A tyrosine stood out as the only aromatic residue in the binding site on toxin ParE1 from Eubacteriales, a mostly helical surface mixing nonpolar and charged side chains. All structures and binding outcomes described here were computed predictions, not measurements.

Target sequence: MRKPKYKLELLTPAQRELEEIALVHMELVGVESARKITDRIYNALDHLRSHPNMGIACIDKMLRSESYRMLICGHYLCFYRLLGETIFVYHIVDGRANYTRLLADLPMQGESND

Starting minibinder: MPYTKEEFKAFLKSRLSERQYRLFVGVFGDDLEEIAKNGGLEGVREFPKKNTTFSDRWLFKKVLEP

Predicted structure:
């Protein structure tokens, strides 16, 4: 049933954030919880490969003008955008935490520096 | 060539960051001997083809990434 058209890439900050989420779940709840949460987040992100507009456009005008979107997975928020044939995931954050400062560093005009 | 469990852990430490190592061993601790039976890289390459979920394959891919 799936027909993935796009590639999915987690950039280094998002990889580290997913690892931290998994480690926190493993330490506080157990290995099965860590496996379940990473599986749930990855499966949600994997759907973007066929449905890149499934997330919502960001409320912030600057982020929206750069095509950033937010995929909601439980209380986690995944910030991403499609560039060419690849969906780049920039951050995976706890929506209940103060993540606004992390969003200030998102690259503009498709570049990863600056 | 088969790795012992200890040789495989050393191999993982050489390929992964400390955080990545802790996560791999936490999630796959009971599988390490089975994975190691095919060697370091070969074991990591072969095990996820028939034994893991999508997200677990991502963890194995990190070991293979240069």

The binder initially met that tyrosine, Tyr42, with Phe54 and Ser55 from a loop and Trp58 from helix 4, while its helix 2 lay against target Glu19, Ala22 and Leu23. Each mutant was made from the best design so far, called the parent.

## Positions 22, 27 and 55

Mutating binder arginine 22 to leucine, valine 27 to glutamate and serine 55 to arginine was predicted to be harmful. In the parent, Arg22 paired with target Glu27, Val27 made a backbone hydrogen bond to target Arg35, and Ser55 hydrogen-bonded to target Asp39. The mutant had no reliable pose to show which loss mattered.

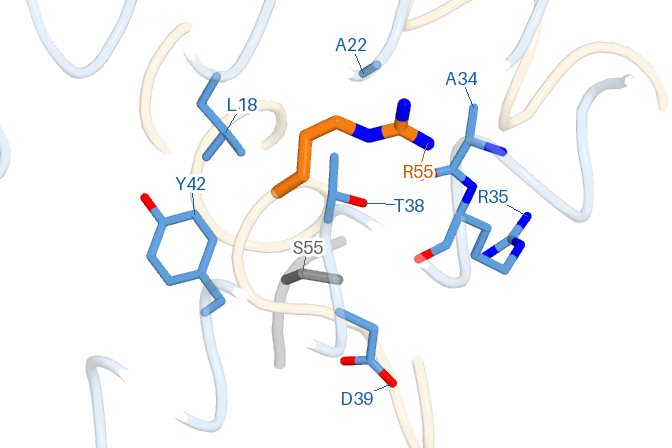
Serine 55 to arginine, overlaid on the parent's pose near target Thr38, Asp39 and Tyr42, with the old side chain gray, the new orange and target residues blue. Dashes in these pictures mark polar contacts in a single prediction; only those that persist from model to model count as bonds in the text.

## Positions 55 and 57

With serine 55 to histidine and arginine 57 to tyrosine, predicted affinity rose, and this mutant became the parent. His55 kept the hydrogen bond to target Asp39, and neither residue at 57 touched the target consistently, so the contacts left the gain unexplained.

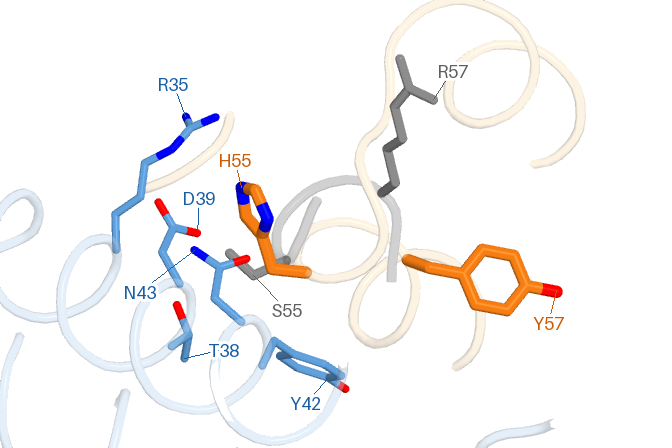
Serine 55 to histidine and arginine 57 to tyrosine, with target Asp39 and Tyr42.

## Positions 26 and 62

Glycine 26 to leucine with lysine 62 to glutamate gave a far poorer predicted binder, which could not be placed confidently. Gly26 had only grazed target Val31, and Lys62 target Glu19. Crowding by leucine or repulsion between the glutamates may have been responsible.

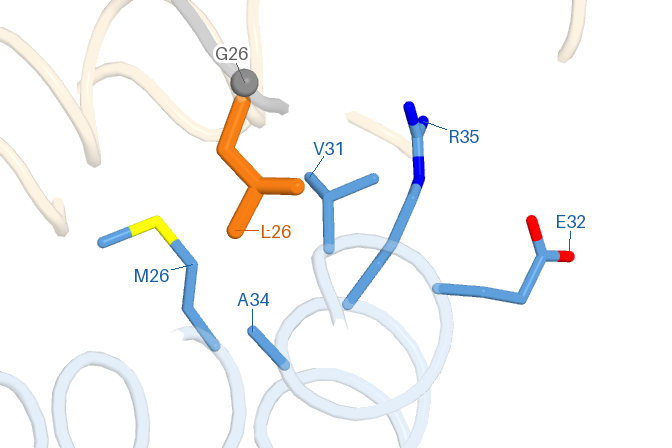
Glycine 26 to leucine, overlaid on the parent's pose near target Met26, Val31 and Arg35.

## Positions 23 and 54

Leucine 23 to valine and phenylalanine 54 to arginine together sent predicted affinity down sharply. Binder Leu23 had rested against target Ala22, Leu23 and Met26, and Phe54 against target Leu8 and Tyr42. Either nonpolar patch might have suffered, but no dependable pose emerged.

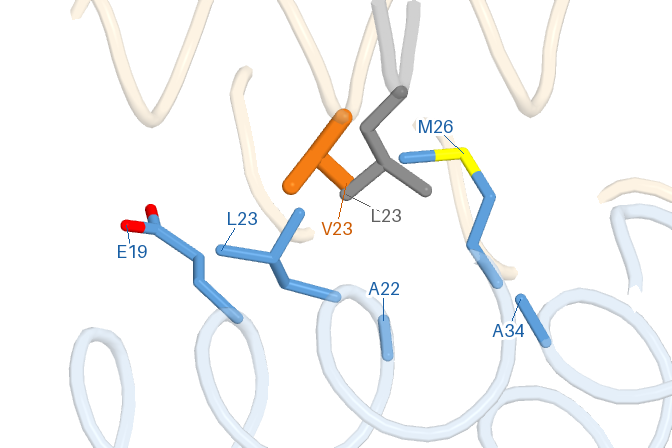
Leucine 23 to valine, with target Ala22, Leu23 and Met26.

## Position 58

Tryptophan 58 to glutamine, alone, was predicted to be very harmful. The broad ring had covered target Leu18, Glu19, Thr38 and Tyr42. A smaller, polar side chain probably could not replace that surface, and the binder's placement became uncertain.

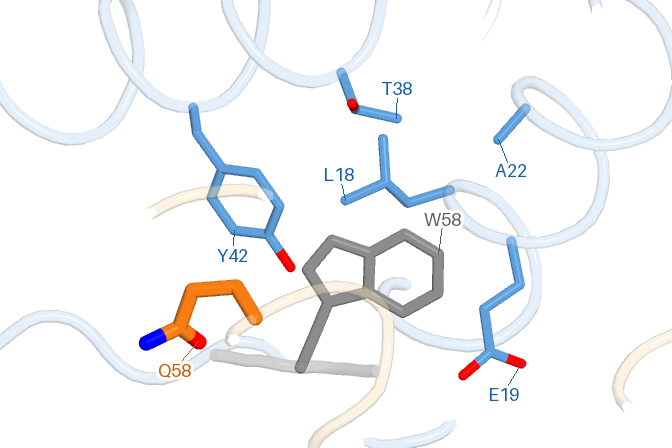
Tryptophan 58 to glutamine, with target Leu18, Glu19, Thr38 and Tyr42.

## Position 56

Aspartate 56 to phenylalanine made a better predicted binder and was carried forward. This loop position had lacked a steady partner; now it packed against target Leu18, Glu19 and Thr38, plausibly burying nonpolar surface.

The binder also shifted. Tyr57 gained a hydrogen bond to the backbone of target Leu10, and Trp58 reached the same leucine, while helix 2 gave up contacts with target Met26 and Glu27.

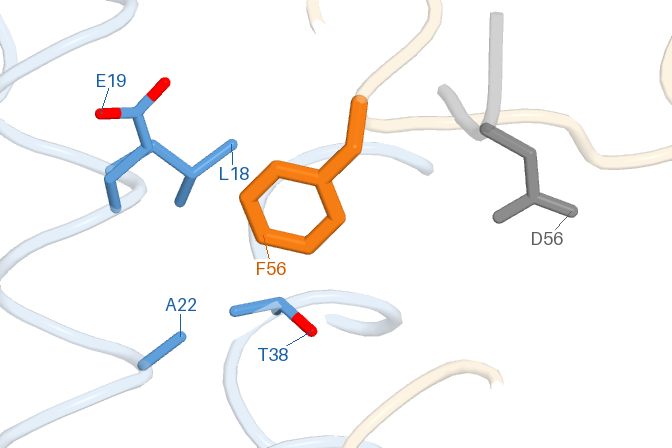
Aspartate 56 to phenylalanine, with the parent overlaid on the new pose near target Leu18, Glu19 and Thr38.

## Position 58 again

After tryptophan 58 to valine, predicted affinity fell. Tryptophan had lain against target Leu10, Gln15 and Leu18 and hydrogen-bonded to Glu19. Valine merely brushed target Tyr42 in a shifted pose, suggesting that nonpolar character without the ring's reach was insufficient.

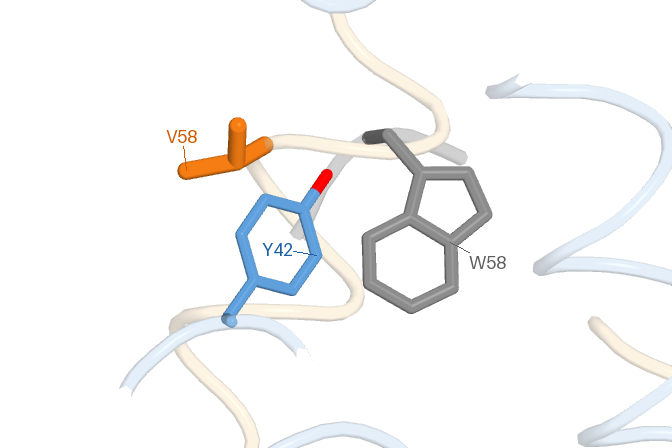
Tryptophan 58 to valine, with the parent overlaid on the new pose near target Tyr42.

## Positions 55 and 58

Histidine 55 to isoleucine plus tryptophan 58 to asparagine was predicted to be strongly harmful. The binder moved, and position 55 traded target Asp39 and Tyr42 for Leu18 and Thr38. Asn58 scarcely reached target Gln15 and Arg16. Given the single mutants, losing tryptophan was a likely contributor.

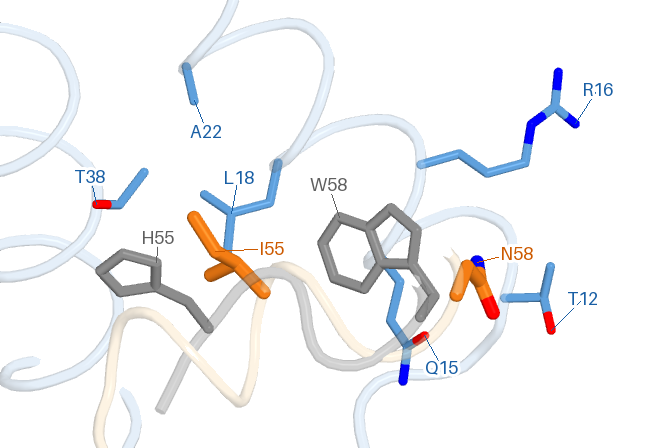
Histidine 55 to isoleucine and tryptophan 58 to asparagine, with the parent overlaid on the new pose near target Gln15, Leu18 and Thr38.

## Positions 23, 28 and 55

Leucine 23 to valine, phenylalanine 28 to tyrosine and histidine 55 to proline raised predicted affinity, and all were kept. Val23 added target Ala22 to its contacts, while Tyr28 had no steady partner. Pro55 stayed against target Tyr42 without the hydrogen bond to Asp39, and binder Thr53 newly met target Asp46. No single mutation could be credited, but valine 23 was evidently acceptable in this company.

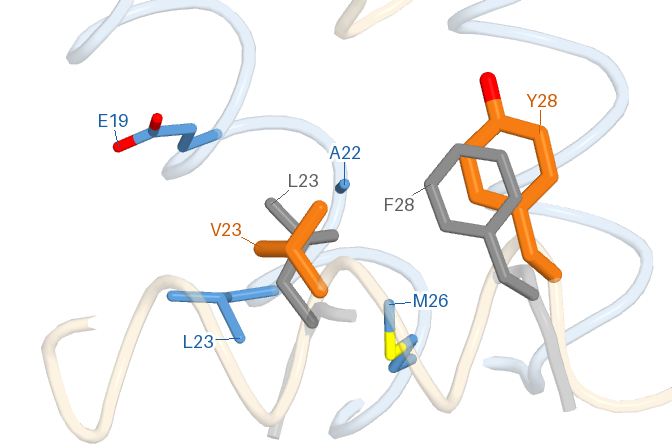
Leucine 23 to valine and phenylalanine 28 to tyrosine, with target Glu19, Ala22 and Leu23.

## Positions 57 and 59

The mutant carrying tyrosine 57 to leucine and leucine 59 to lysine was a much poorer predicted binder, with no trustworthy pose. Tyr57 had linked the backbone of target Leu10 with Tyr42, whereas Leu59 only skimmed target Glu19. Leucine at 57 may have been unable to span that gap.

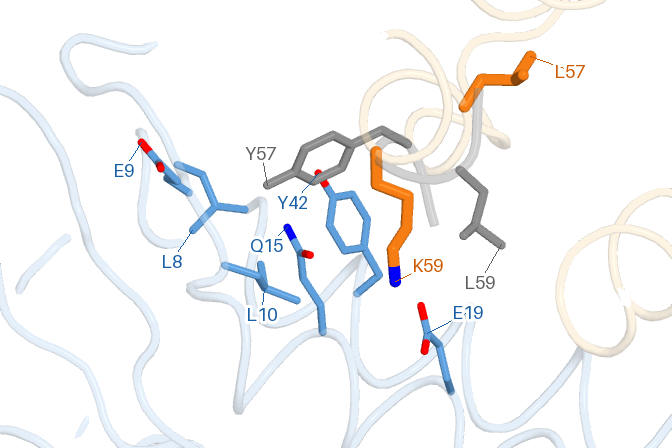
Tyrosine 57 to leucine and leucine 59 to lysine, overlaid on the parent's pose near target Leu10, Glu19 and Tyr42.

## Positions 19 and 26

With arginine 19 to phenylalanine and glycine 26 to aspartate, predicted affinity fell steeply and the pose was unresolved. Phenylalanine could not reproduce the salt bridge from Arg19 to target Glu20. Aspartate may also have disturbed the backbone hydrogen bond between Gly26 and target Arg35.

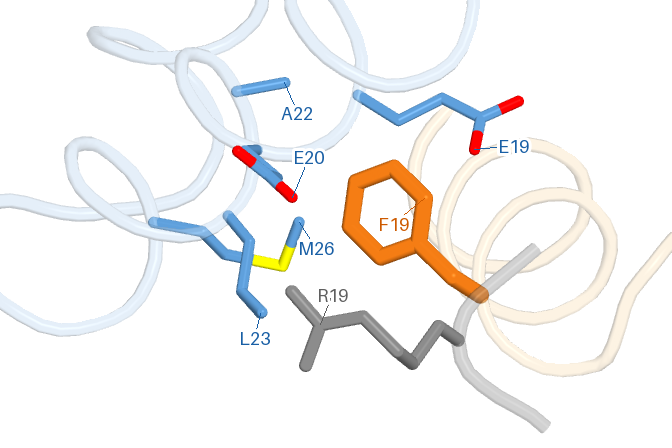
Arginine 19 to phenylalanine, with target Glu20 and Leu23.

## Position 13

Lysine 13 to arginine was predicted to be harmless but offered no clear gain, so the parent stayed. The swap preserved the charge at a helix 1 position where neither residue steadily contacted the target.

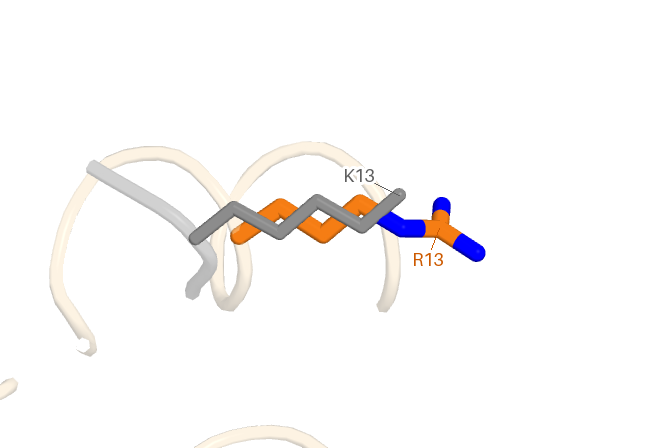
Lysine 13 to arginine, with no target residue near enough to draw.

## Positions 23 and 55

Returning valine 23 to leucine and proline 55 to serine was predicted to be very harmful. In a shifted pose, binder Leu23 reached target Met26, Ser55 had no steady partner, and binder Gly26 and Asp30 lost their links to target Arg35. The compact valine, the rigid proline or both may have supported the parent's arrangement.

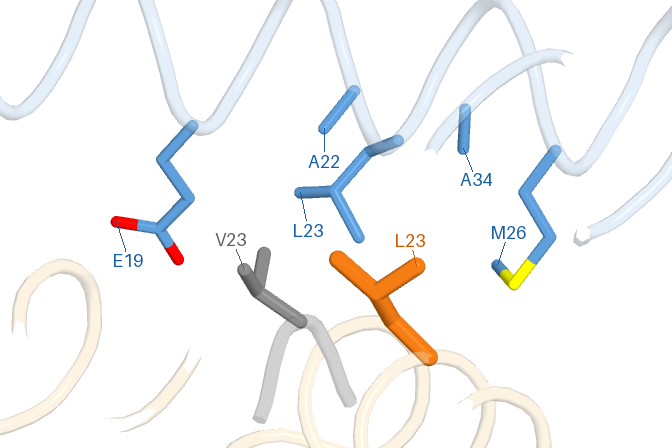
Valine 23 to leucine, with target Ala22, Leu23 and Met26.

## Positions 8 and 17

Phenylalanine 8 to leucine with serine 17 to proline yielded a better predicted binder, which became the parent. Neither position, in helix 1 and a loop respectively, held a target contact before or after. Binder Gln20 gained target Glu19 and Val23 lost target Ala22, so the benefit was presumably indirect.

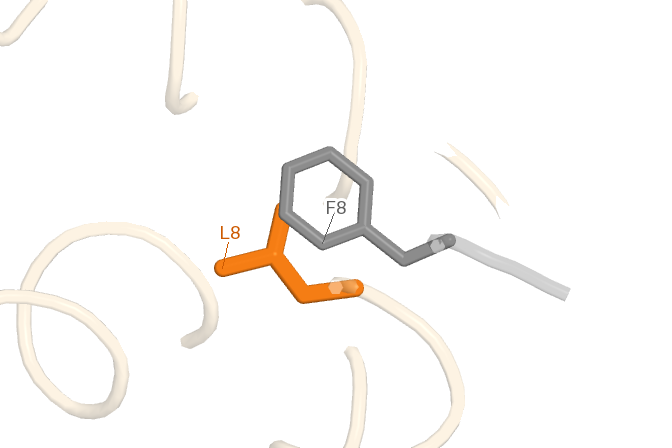
Phenylalanine 8 to leucine, with no target residue near enough to draw.

## Positions 23, 26 and 31

Valine 23 to isoleucine, glycine 26 to leucine and aspartate 31 to glutamate lowered predicted affinity greatly, leaving no reliable pose. Val23 had sat against target Glu19 and Leu23, Gly26 had grazed target Met26 and Val31, and Asp31 had no steady partner. Every replacement of Gly26 had accompanied a large loss, hinting at limited room, though none was tested alone.

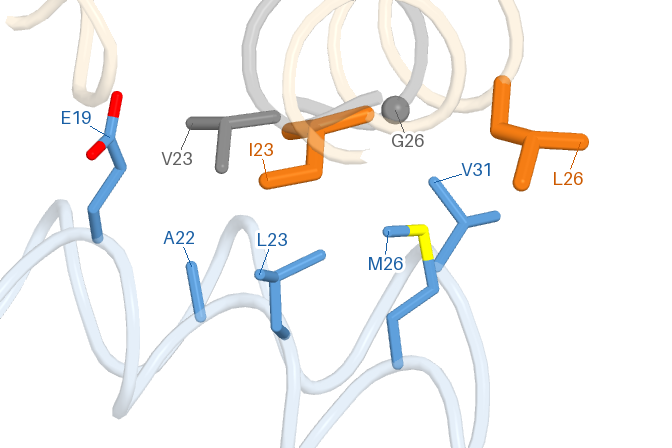
Valine 23 to isoleucine and glycine 26 to leucine, with target Leu23, Met26 and Val31.

## Positions 27 and 53

Combining valine 27 to leucine with threonine 53 to aspartate was predicted to be harmful. Leu27 made fuller contact than valine, against target Met26 and Ala34. However, position 53 lost its packing against target Asp46, perhaps because the aspartates repelled each other.

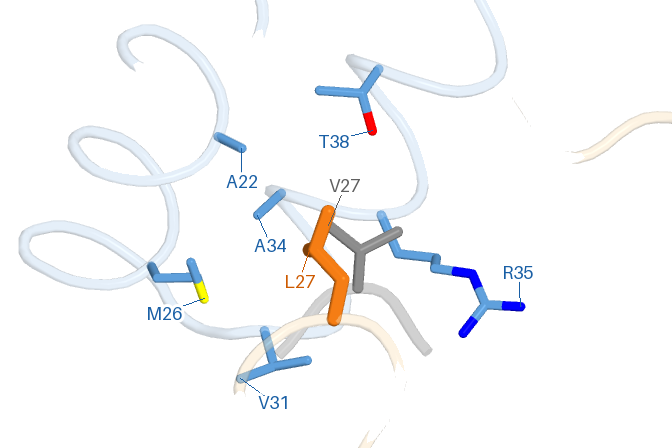
Valine 27 to leucine, with target Met26, Ala34 and Arg35.

## Positions 54 and 56

Phenylalanine 54 to tyrosine and phenylalanine 56 to glutamine produced a far poorer predicted binder of uncertain placement. Phe54 had only brushed target Tyr42, while Phe56 had pressed against target Leu18, Glu19 and Thr38, making the lost ring at 56 the likelier cause.

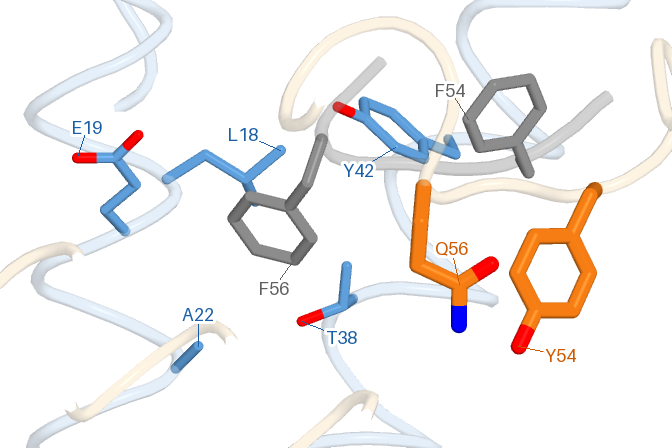
Phenylalanine 54 to tyrosine and phenylalanine 56 to glutamine, with target Leu18, Thr38 and Tyr42.

## Positions 53 and 56

After threonine 53 to tyrosine and phenylalanine 56 to arginine, predicted affinity dropped sharply, and no convincing pose emerged. Arginine probably suited the patch around target Leu18 less well than phenylalanine, although a bulky tyrosine beside target Asp46 could also have contributed.

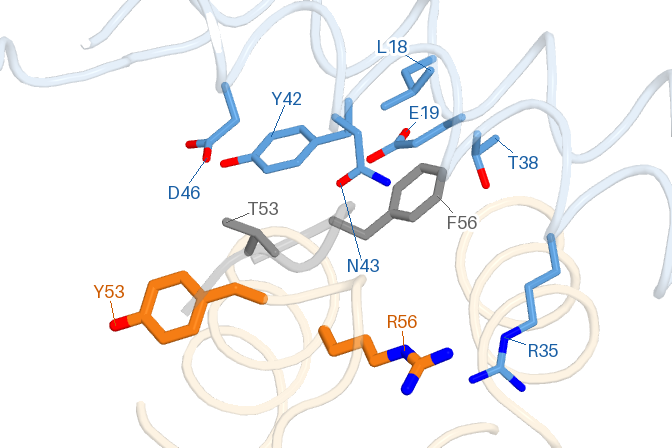
Threonine 53 to tyrosine and phenylalanine 56 to arginine, overlaid on the parent's pose near target Leu18, Thr38 and Asp46.

## Positions 27, 30 and 54

Valine 27 to leucine, aspartate 30 to alanine and phenylalanine 54 to serine gave a poorer predicted binder. Leu27 again added packing, and position 54 still just skimmed target Tyr42. Alanine removed the salt bridge from Asp30 to target Arg35, which may have outweighed any gain.

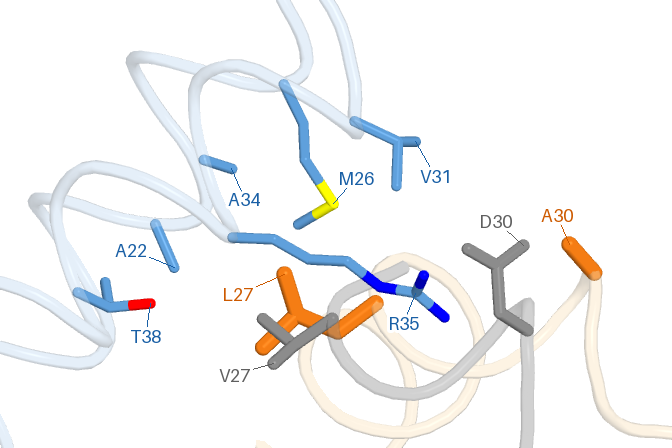
Valine 27 to leucine and aspartate 30 to alanine, with target Met26, Ala34 and Arg35.

## What the predictions favored

The best design was the parent formed by the mutations at 8 and 17, a far better predicted binder than the start, with a confidently modelled interface. It had acquired Leu8, Pro17, Val23, Tyr28, Pro55, Phe56 and Tyr57.

Final sequence: MPYTKEELKAFLKSRLPERQYRVFVGVYGDDLEEIAKNGGLEGVREFPKKNTTFPFYWLFKKVLEP

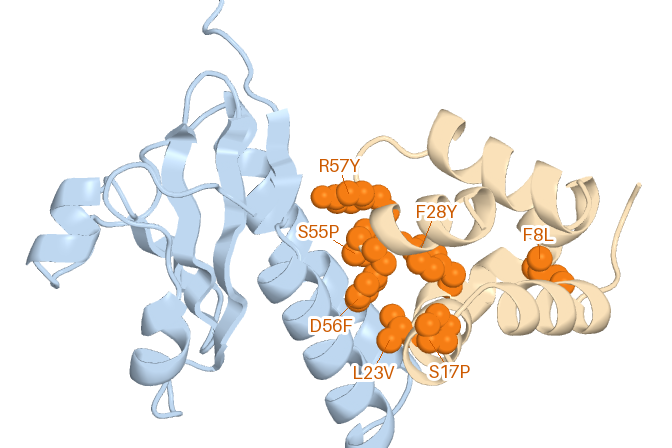
The final complex, with the target pale blue, the binder pale orange and side chains that differ from the start as orange spheres.

Above all, the predictions favored an aromatic run in the binder: Phe56 against target Leu18, Glu19 and Thr38, Tyr57 between target Leu10 and Tyr42, and Trp58 across target Leu10, Gln15 and Leu18, hydrogen-bonding to Glu19. Single mutations supported positions 56 and 58 directly.

Combined mutations suggested the rest: proline at 55 against target Tyr42, threonine at 53 beside target Asp46, compact valines at 23 and 27, and glycine at 26. They also favored complementary charges on helix 2, with Arg19 facing target Glu20 and Asp30 facing target Arg35. The predictions disfavored replacing the aromatic run with smaller or charged side chains, adding bulk at 26, and giving up those salt bridges for nonpolar residues.